Engineer: The target is a putative uroporphyrin-III C-methyltransferase from Actinomycetes. Its site is mostly helical, and a 66-residue minibinder meets it with two helices.

Target: MTTGRKTKHGTAGHEVRVRRVYEAPEPGDGIRVLVDRLWPRGLAKSEAALDEWLKDAAPTAELRKWYGHDPERFGEFAGRYAAELAGPGPERALARLRELAAEDTLTLLTATKDTRYSHALLLAAEVRGGAH

Starting binder: SIEEELEEEYFIMVALIKYIMQKLRRGEASLDDPFFRRNIFLLRRKAERFRELLRKFEEAEEEEKQ

In silico complex, binder last:
Amino acid sequence: MTTGRKTKHGTAGHEVRVRRVYEAPEPGDGIRVLVDRLWPRGLAKSEAALDEWLKDAAPTAELRKWYGHDPERFGEFAGRYAAELAGPGPERALARLRELAAEDTLTLLTATKDTRYSHALLLAAEVRGGAH
Amino acid sequence: SIEEELEEEYFIMVALIKYIMQKLRRGEASLDDPFFRRNIFLLRRKAERFRELLRKFEEAEEEEKQ
Repeated sequence: MTTGRKTKHGTAGHEVRVRRVYEAPEPGDGIRVLVDRLWPRGLAKSEAALDEWLKDAAPTAELRKWYGHDPERFGEFAGRYAAELAGPGPERALARLRELAAEDTLTLLTATKDTRYSHALLLAAEVRGGAH
Repeated sequence: SIEEELEEEYFIMVALIKYIMQKLRRGEASLDDPFFRRNIFLLRRKAERFRELLRKFEEAEEEEKQ
């Protein structure tokens, strides 16, 4: 049985997941990408099982500190983060994520404890919506 | 799943609507404010995506019946 045949791998590709980076990798994760700007505390690089680390997809340090993961700020955060994603570096990172999502299941990883109020949720929605 | 995507889009839309309504109540809403304008634009995009997801859900239900 030969590996790398397109029929086994080439048709995956519209599922985008958000998971905490501290959770154990799952077989269905596909391509695993860390989308935080800072390396997660207490996580050894040898244990992360990452395919890529796309720091430029993350909010700037300034925006992250302002937001503080405050649920009451999430609406304003969404608009400010969308503005950052239109910049040249973040735009290229988003394009890369869309390329990866076309190849396989894409799992966005974040250290954020509550993923519902995370930039990763917003980023996943942008990857799914931009697939056209 | 389509249902999970609908929930996520809904969650984002609710947050955007809350922000917009807060600005309106405070008399701070202005299309000259680039952040307020981006939130309006983003809300419109999310509404369009939500409608697209509903269409996909309806199509999937019809295919299951055939």

Analyst: Every structure and binding outcome here comes from prediction, not measurement.

Engineer: In the binder's first helix, what consequence do E to Q at position 5 and E to D at position 9 have?

Analyst: Predicted binding becomes much weaker. E5 originally forms a salt bridge with target R128, while E9 grazes target A125. The mutant cannot be placed reliably, and neither mutation can be blamed alone.

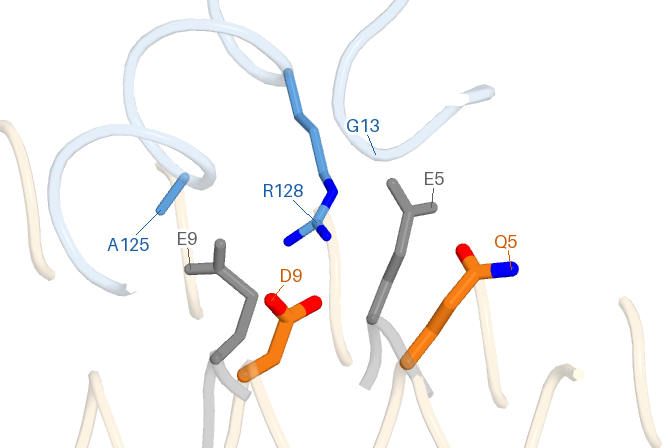
E to Q at position 5 and E to D at position 9, with old side chains gray, new ones orange, and target A125 and R128 blue. Each close-up shows one of several predicted models, with close polar atoms joined by dashes; a bond that most other predictions lack is treated as absent in the text.

Engineer: Is E to M at position 9 good or bad news?

Analyst: Very bad news for predicted binding. No dependable pose emerges, which E9's marginal contact with target A125 does not explain.

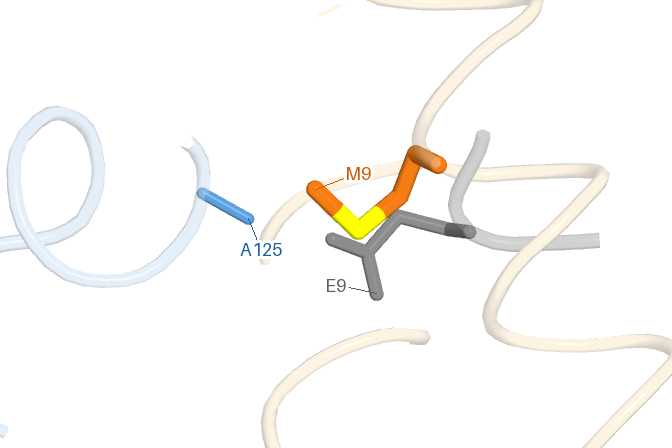
E to M at position 9, with target A125.

Engineer: Tell me what A to S at position 15 does to affinity.

Analyst: It lowers predicted affinity. Both side chains rest against target F74, but serine's polar hydroxyl probably suits that aromatic surface less.

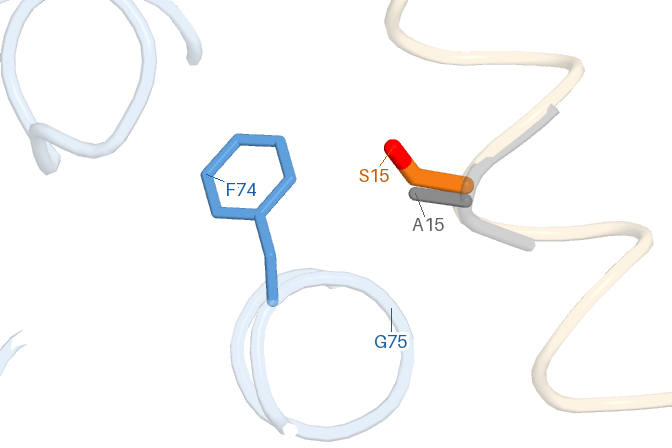
A to S at position 15, with target F74 and G75.

Engineer: What follows from F to N at position 35, in the second helix?

Analyst: Modelled binding becomes much stronger, making this the parent sequence, the one later mutations build on. Both residues lie against target R80, and binder N39 gains a hydrogen bond to the target's G75 backbone. A smaller, polar residue may let the helix settle better.

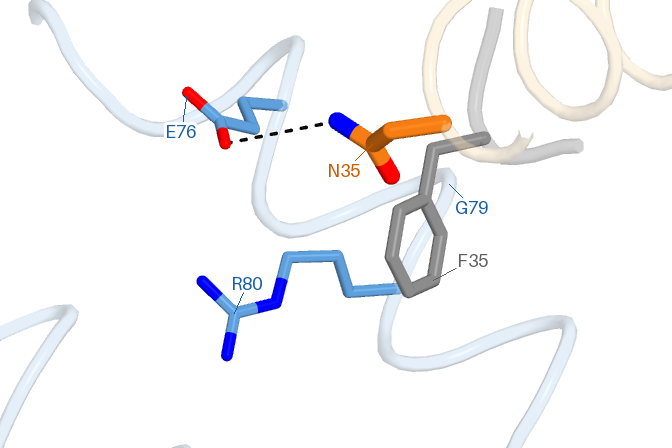
F to N at position 35, with target E76, G79 and R80.

Engineer: Are F to Q at position 11 and R to H at position 45 good or bad news together?

Analyst: Very bad news in the prediction, with no trustworthy pose. In the parent sequence, F11 nestles among target F74, R116, Y117 and L121, and R45 pairs with target E126. Losing either the ring or the salt bridge could matter.

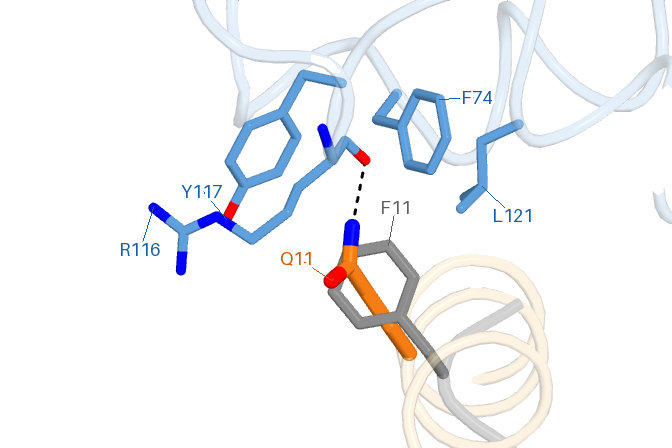
F to Q at position 11, with target F74, R116, Y117 and L121.

Engineer: Tell me how F to W at position 11 affects affinity.

Analyst: Computed affinity falls. Tryptophan keeps those neighbours and adds a hydrogen bond to the target's R116 backbone, but binder N35 loses contact with target R80. The larger ring may disturb the fit elsewhere.

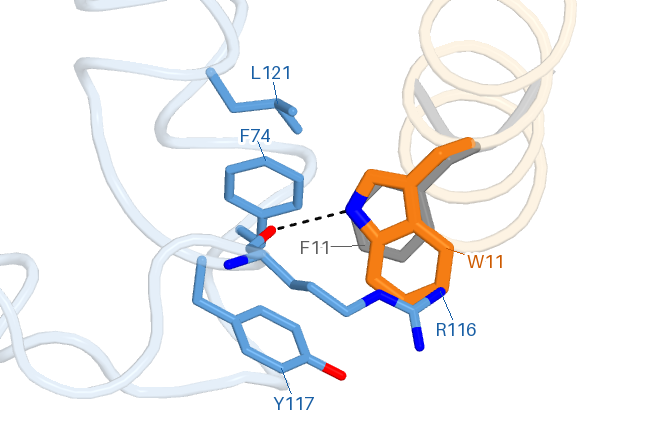
F to W at position 11, with target F74, R116, Y117 and L121.

Engineer: What consequence do F to D at position 11 and L to Q at position 16 have?

Analyst: Expected binding becomes much weaker, with no reliable placement. A charge replaces the ring in a largely hydrophobic patch, which is plausibly costly. L16 only brushes target G75 and A78, but its share cannot be separated.

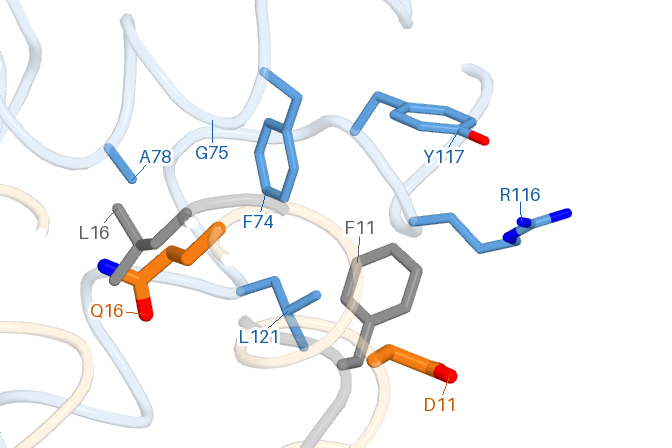
F to D at position 11 and L to Q at position 16, with target F74, G75, A78 and Y117.

Engineer: Is R to G at position 49 good or bad news?

Analyst: Bad news for modelled binding. R49 lies against target G129 and hydrogen-bonds to the target's R128 backbone. Glycine holds no lasting contact and may also loosen the helix.

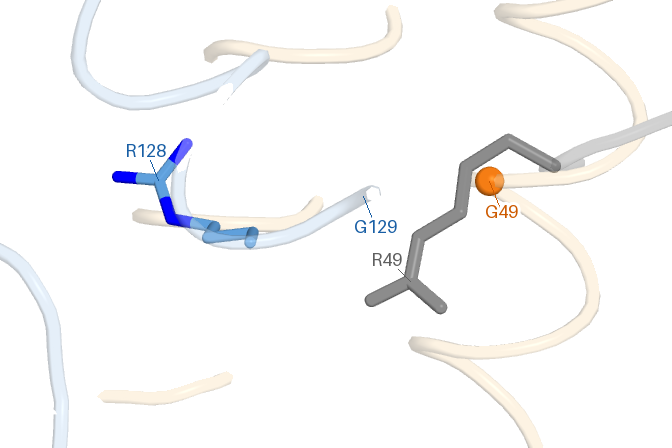
R to G at position 49, with target R128 and G129.

Engineer: Tell me what A to T at position 15 and N to E at position 35 do to affinity.

Analyst: They lower predicted affinity sharply. T15 keeps alanine's contact with target F74. E35 still meets target R80 and adds a salt bridge to it, but sits near negatively charged target E76. Repulsion or threonine's polar bulk could outweigh that bridge.

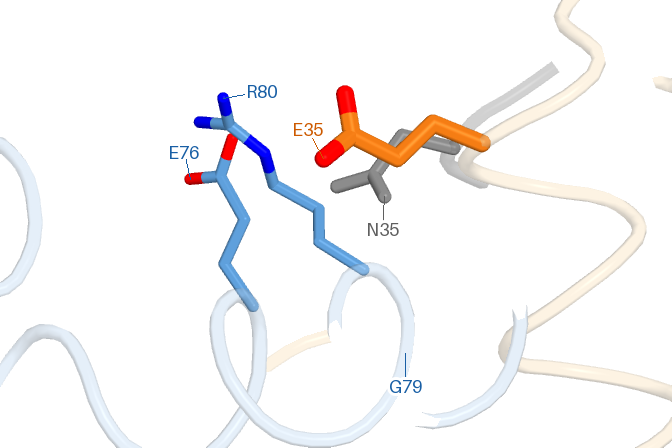
N to E at position 35, with target E76, G79 and R80.

Engineer: What follows from E to M at position 9, now with N35 in the parent sequence?

Analyst: Computed binding becomes weaker. Methionine sits against target A125, which glutamate only skims, but binder N35 trades target R80 for G79, and binder E4 approaches the like charge of target E15. Better local packing need not improve the whole interface.

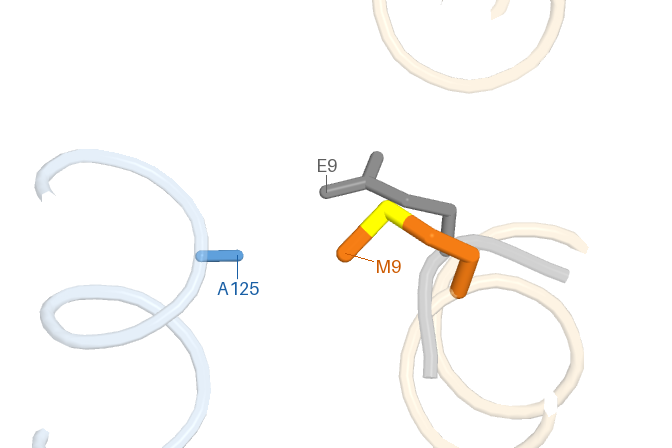
E to M at position 9, with target A125.

Engineer: Is L to Q at position 42 good or bad news?

Analyst: Very bad news for predicted binding. Leucine contacts target A78, whereas glutamine meets target A82. Binder N35 leaves target R80, and binder N39 loses its hydrogen bond. These alanines probably favor a nonpolar partner.

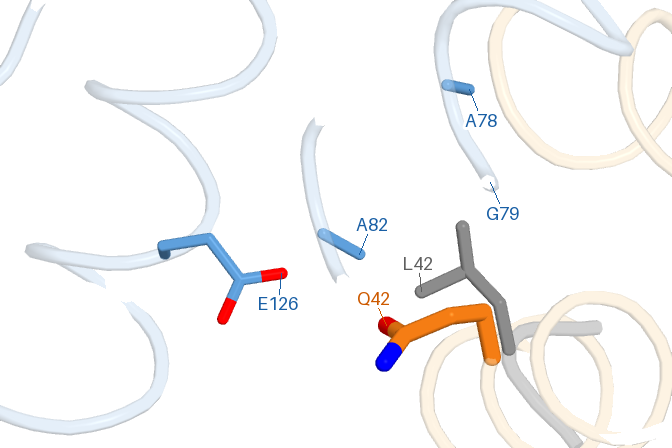
L to Q at position 42, with target A78, G79 and A82.

Engineer: Tell me what N to V at position 39 does to affinity.

Analyst: It raises modelled affinity, and V39 joins the parent sequence. Valine gives up the hydrogen bond and only grazes target G75, E76 and G79. Binder L16 now meets target G75, and binder I12 replaces F11 against target L121. The gain may come from that repacking.

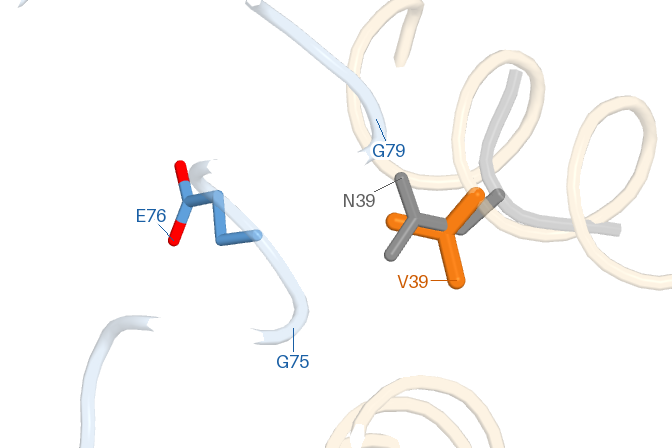
N to V at position 39, with target G75, E76 and G79.

Engineer: What consequence does L to F at position 42 have?

Analyst: Predicted binding becomes much weaker. Leucine now covers target A78 and A82, while phenylalanine reaches target A82, L85 and E126. The binder shifts, and its N35 loses both target R80 and a hydrogen bond to target E76, suggesting the ring is too bulky.

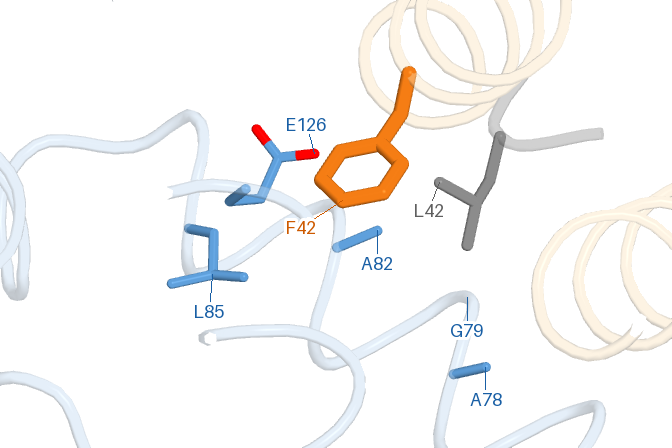
L to F at position 42, with target A78, A82, L85 and E126.

Engineer: Are E to Q at position 5 and E to D at position 8 good or bad news?

Analyst: Good news for expected binding, and both enter the parent sequence. Q5 loses the salt bridge to target R128 but stays against it. D8 keeps its own bridge to R128, adds one to target R116 and touches target L121, as binder F11 again does. The extra bridge may help, though this round isolates neither mutation.

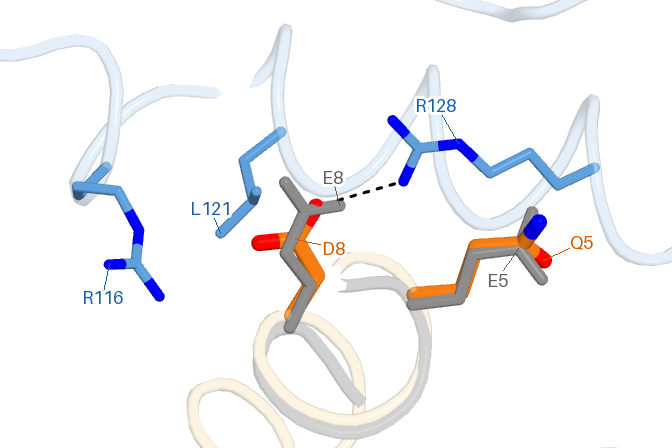
E to Q at position 5 and E to D at position 8, with target R116, L121 and R128.

Engineer: Tell me what L to F at position 42 does to affinity in this parent sequence.

Analyst: It lowers computed affinity greatly. The ring again exchanges target A78 for L85 and E126. Binder L16 and Y19 lose target G75, and binder N35 loses its hydrogen bond, consistent with crowding.

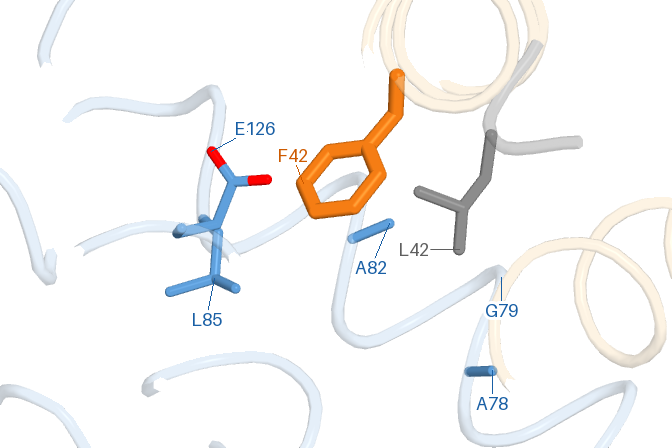
L to F at position 42, with target A78, A82, L85 and E126.

Engineer: What follows from Q to E at position 5 with L to F at position 42?

Analyst: Modelled binding becomes much weaker. E5, like Q5, rests against target R128. F42 keeps target A82 but not A78, binder N35 loses its hydrogen bond, and binder R38 leaves target G79. Earlier rounds make phenylalanine the likelier cause.

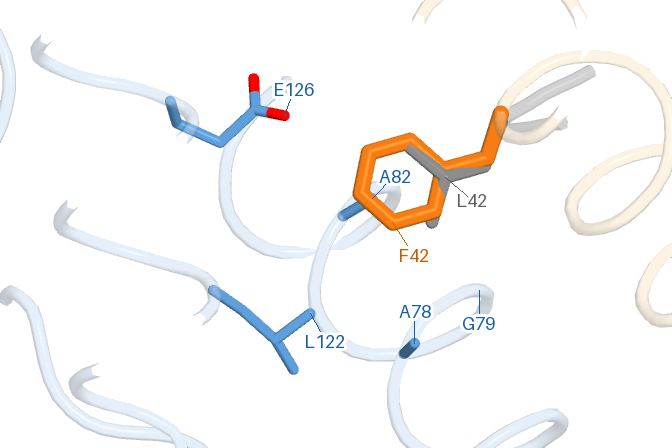
L to F at position 42, with target A78, A82, L122 and E126.

Engineer: Which design comes out best overall?

Analyst: The one carrying Q5, D8, N35 and V39, predicted to bind far better than the start: SIEEQLEDEYFIMVALIKYIMQKLRRGEASLDDPNFRRVIFLLRRKAERFRELLRKFEEAEEEEKQ

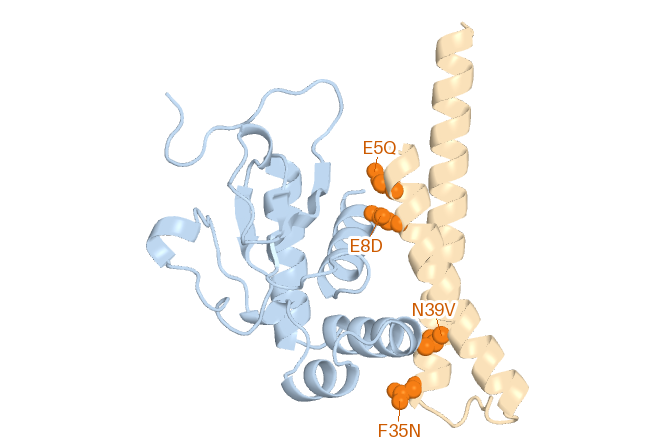
The final complex, with the target pale blue, the binder pale orange and side chains that differ from the start as orange spheres.

Engineer: What does this target want from a binder?

Analyst: On the binder's first helix, the predictions favor nonpolar packing from F11, I12 and a small A15 across target F74, Y117, L121 and L122, with L16 and Y19 over target G75. Acidic D8, alongside Q5, bridges target R116 and R128.

On the second helix, they favor neutral, polar N35 by target E76 and R80, valine at 39, and L42 against target A78 and A82. Basic R45 and K46 pair with target E126, while R38 and R49 add packing.

They disfavor phenylalanine or glutamine at 42, tryptophan at 11, serine at 15, methionine at 9 and glycine at 49. Polar replacements at 11 and glutamate at 35 also fare poorly, though they appear only alongside other mutations.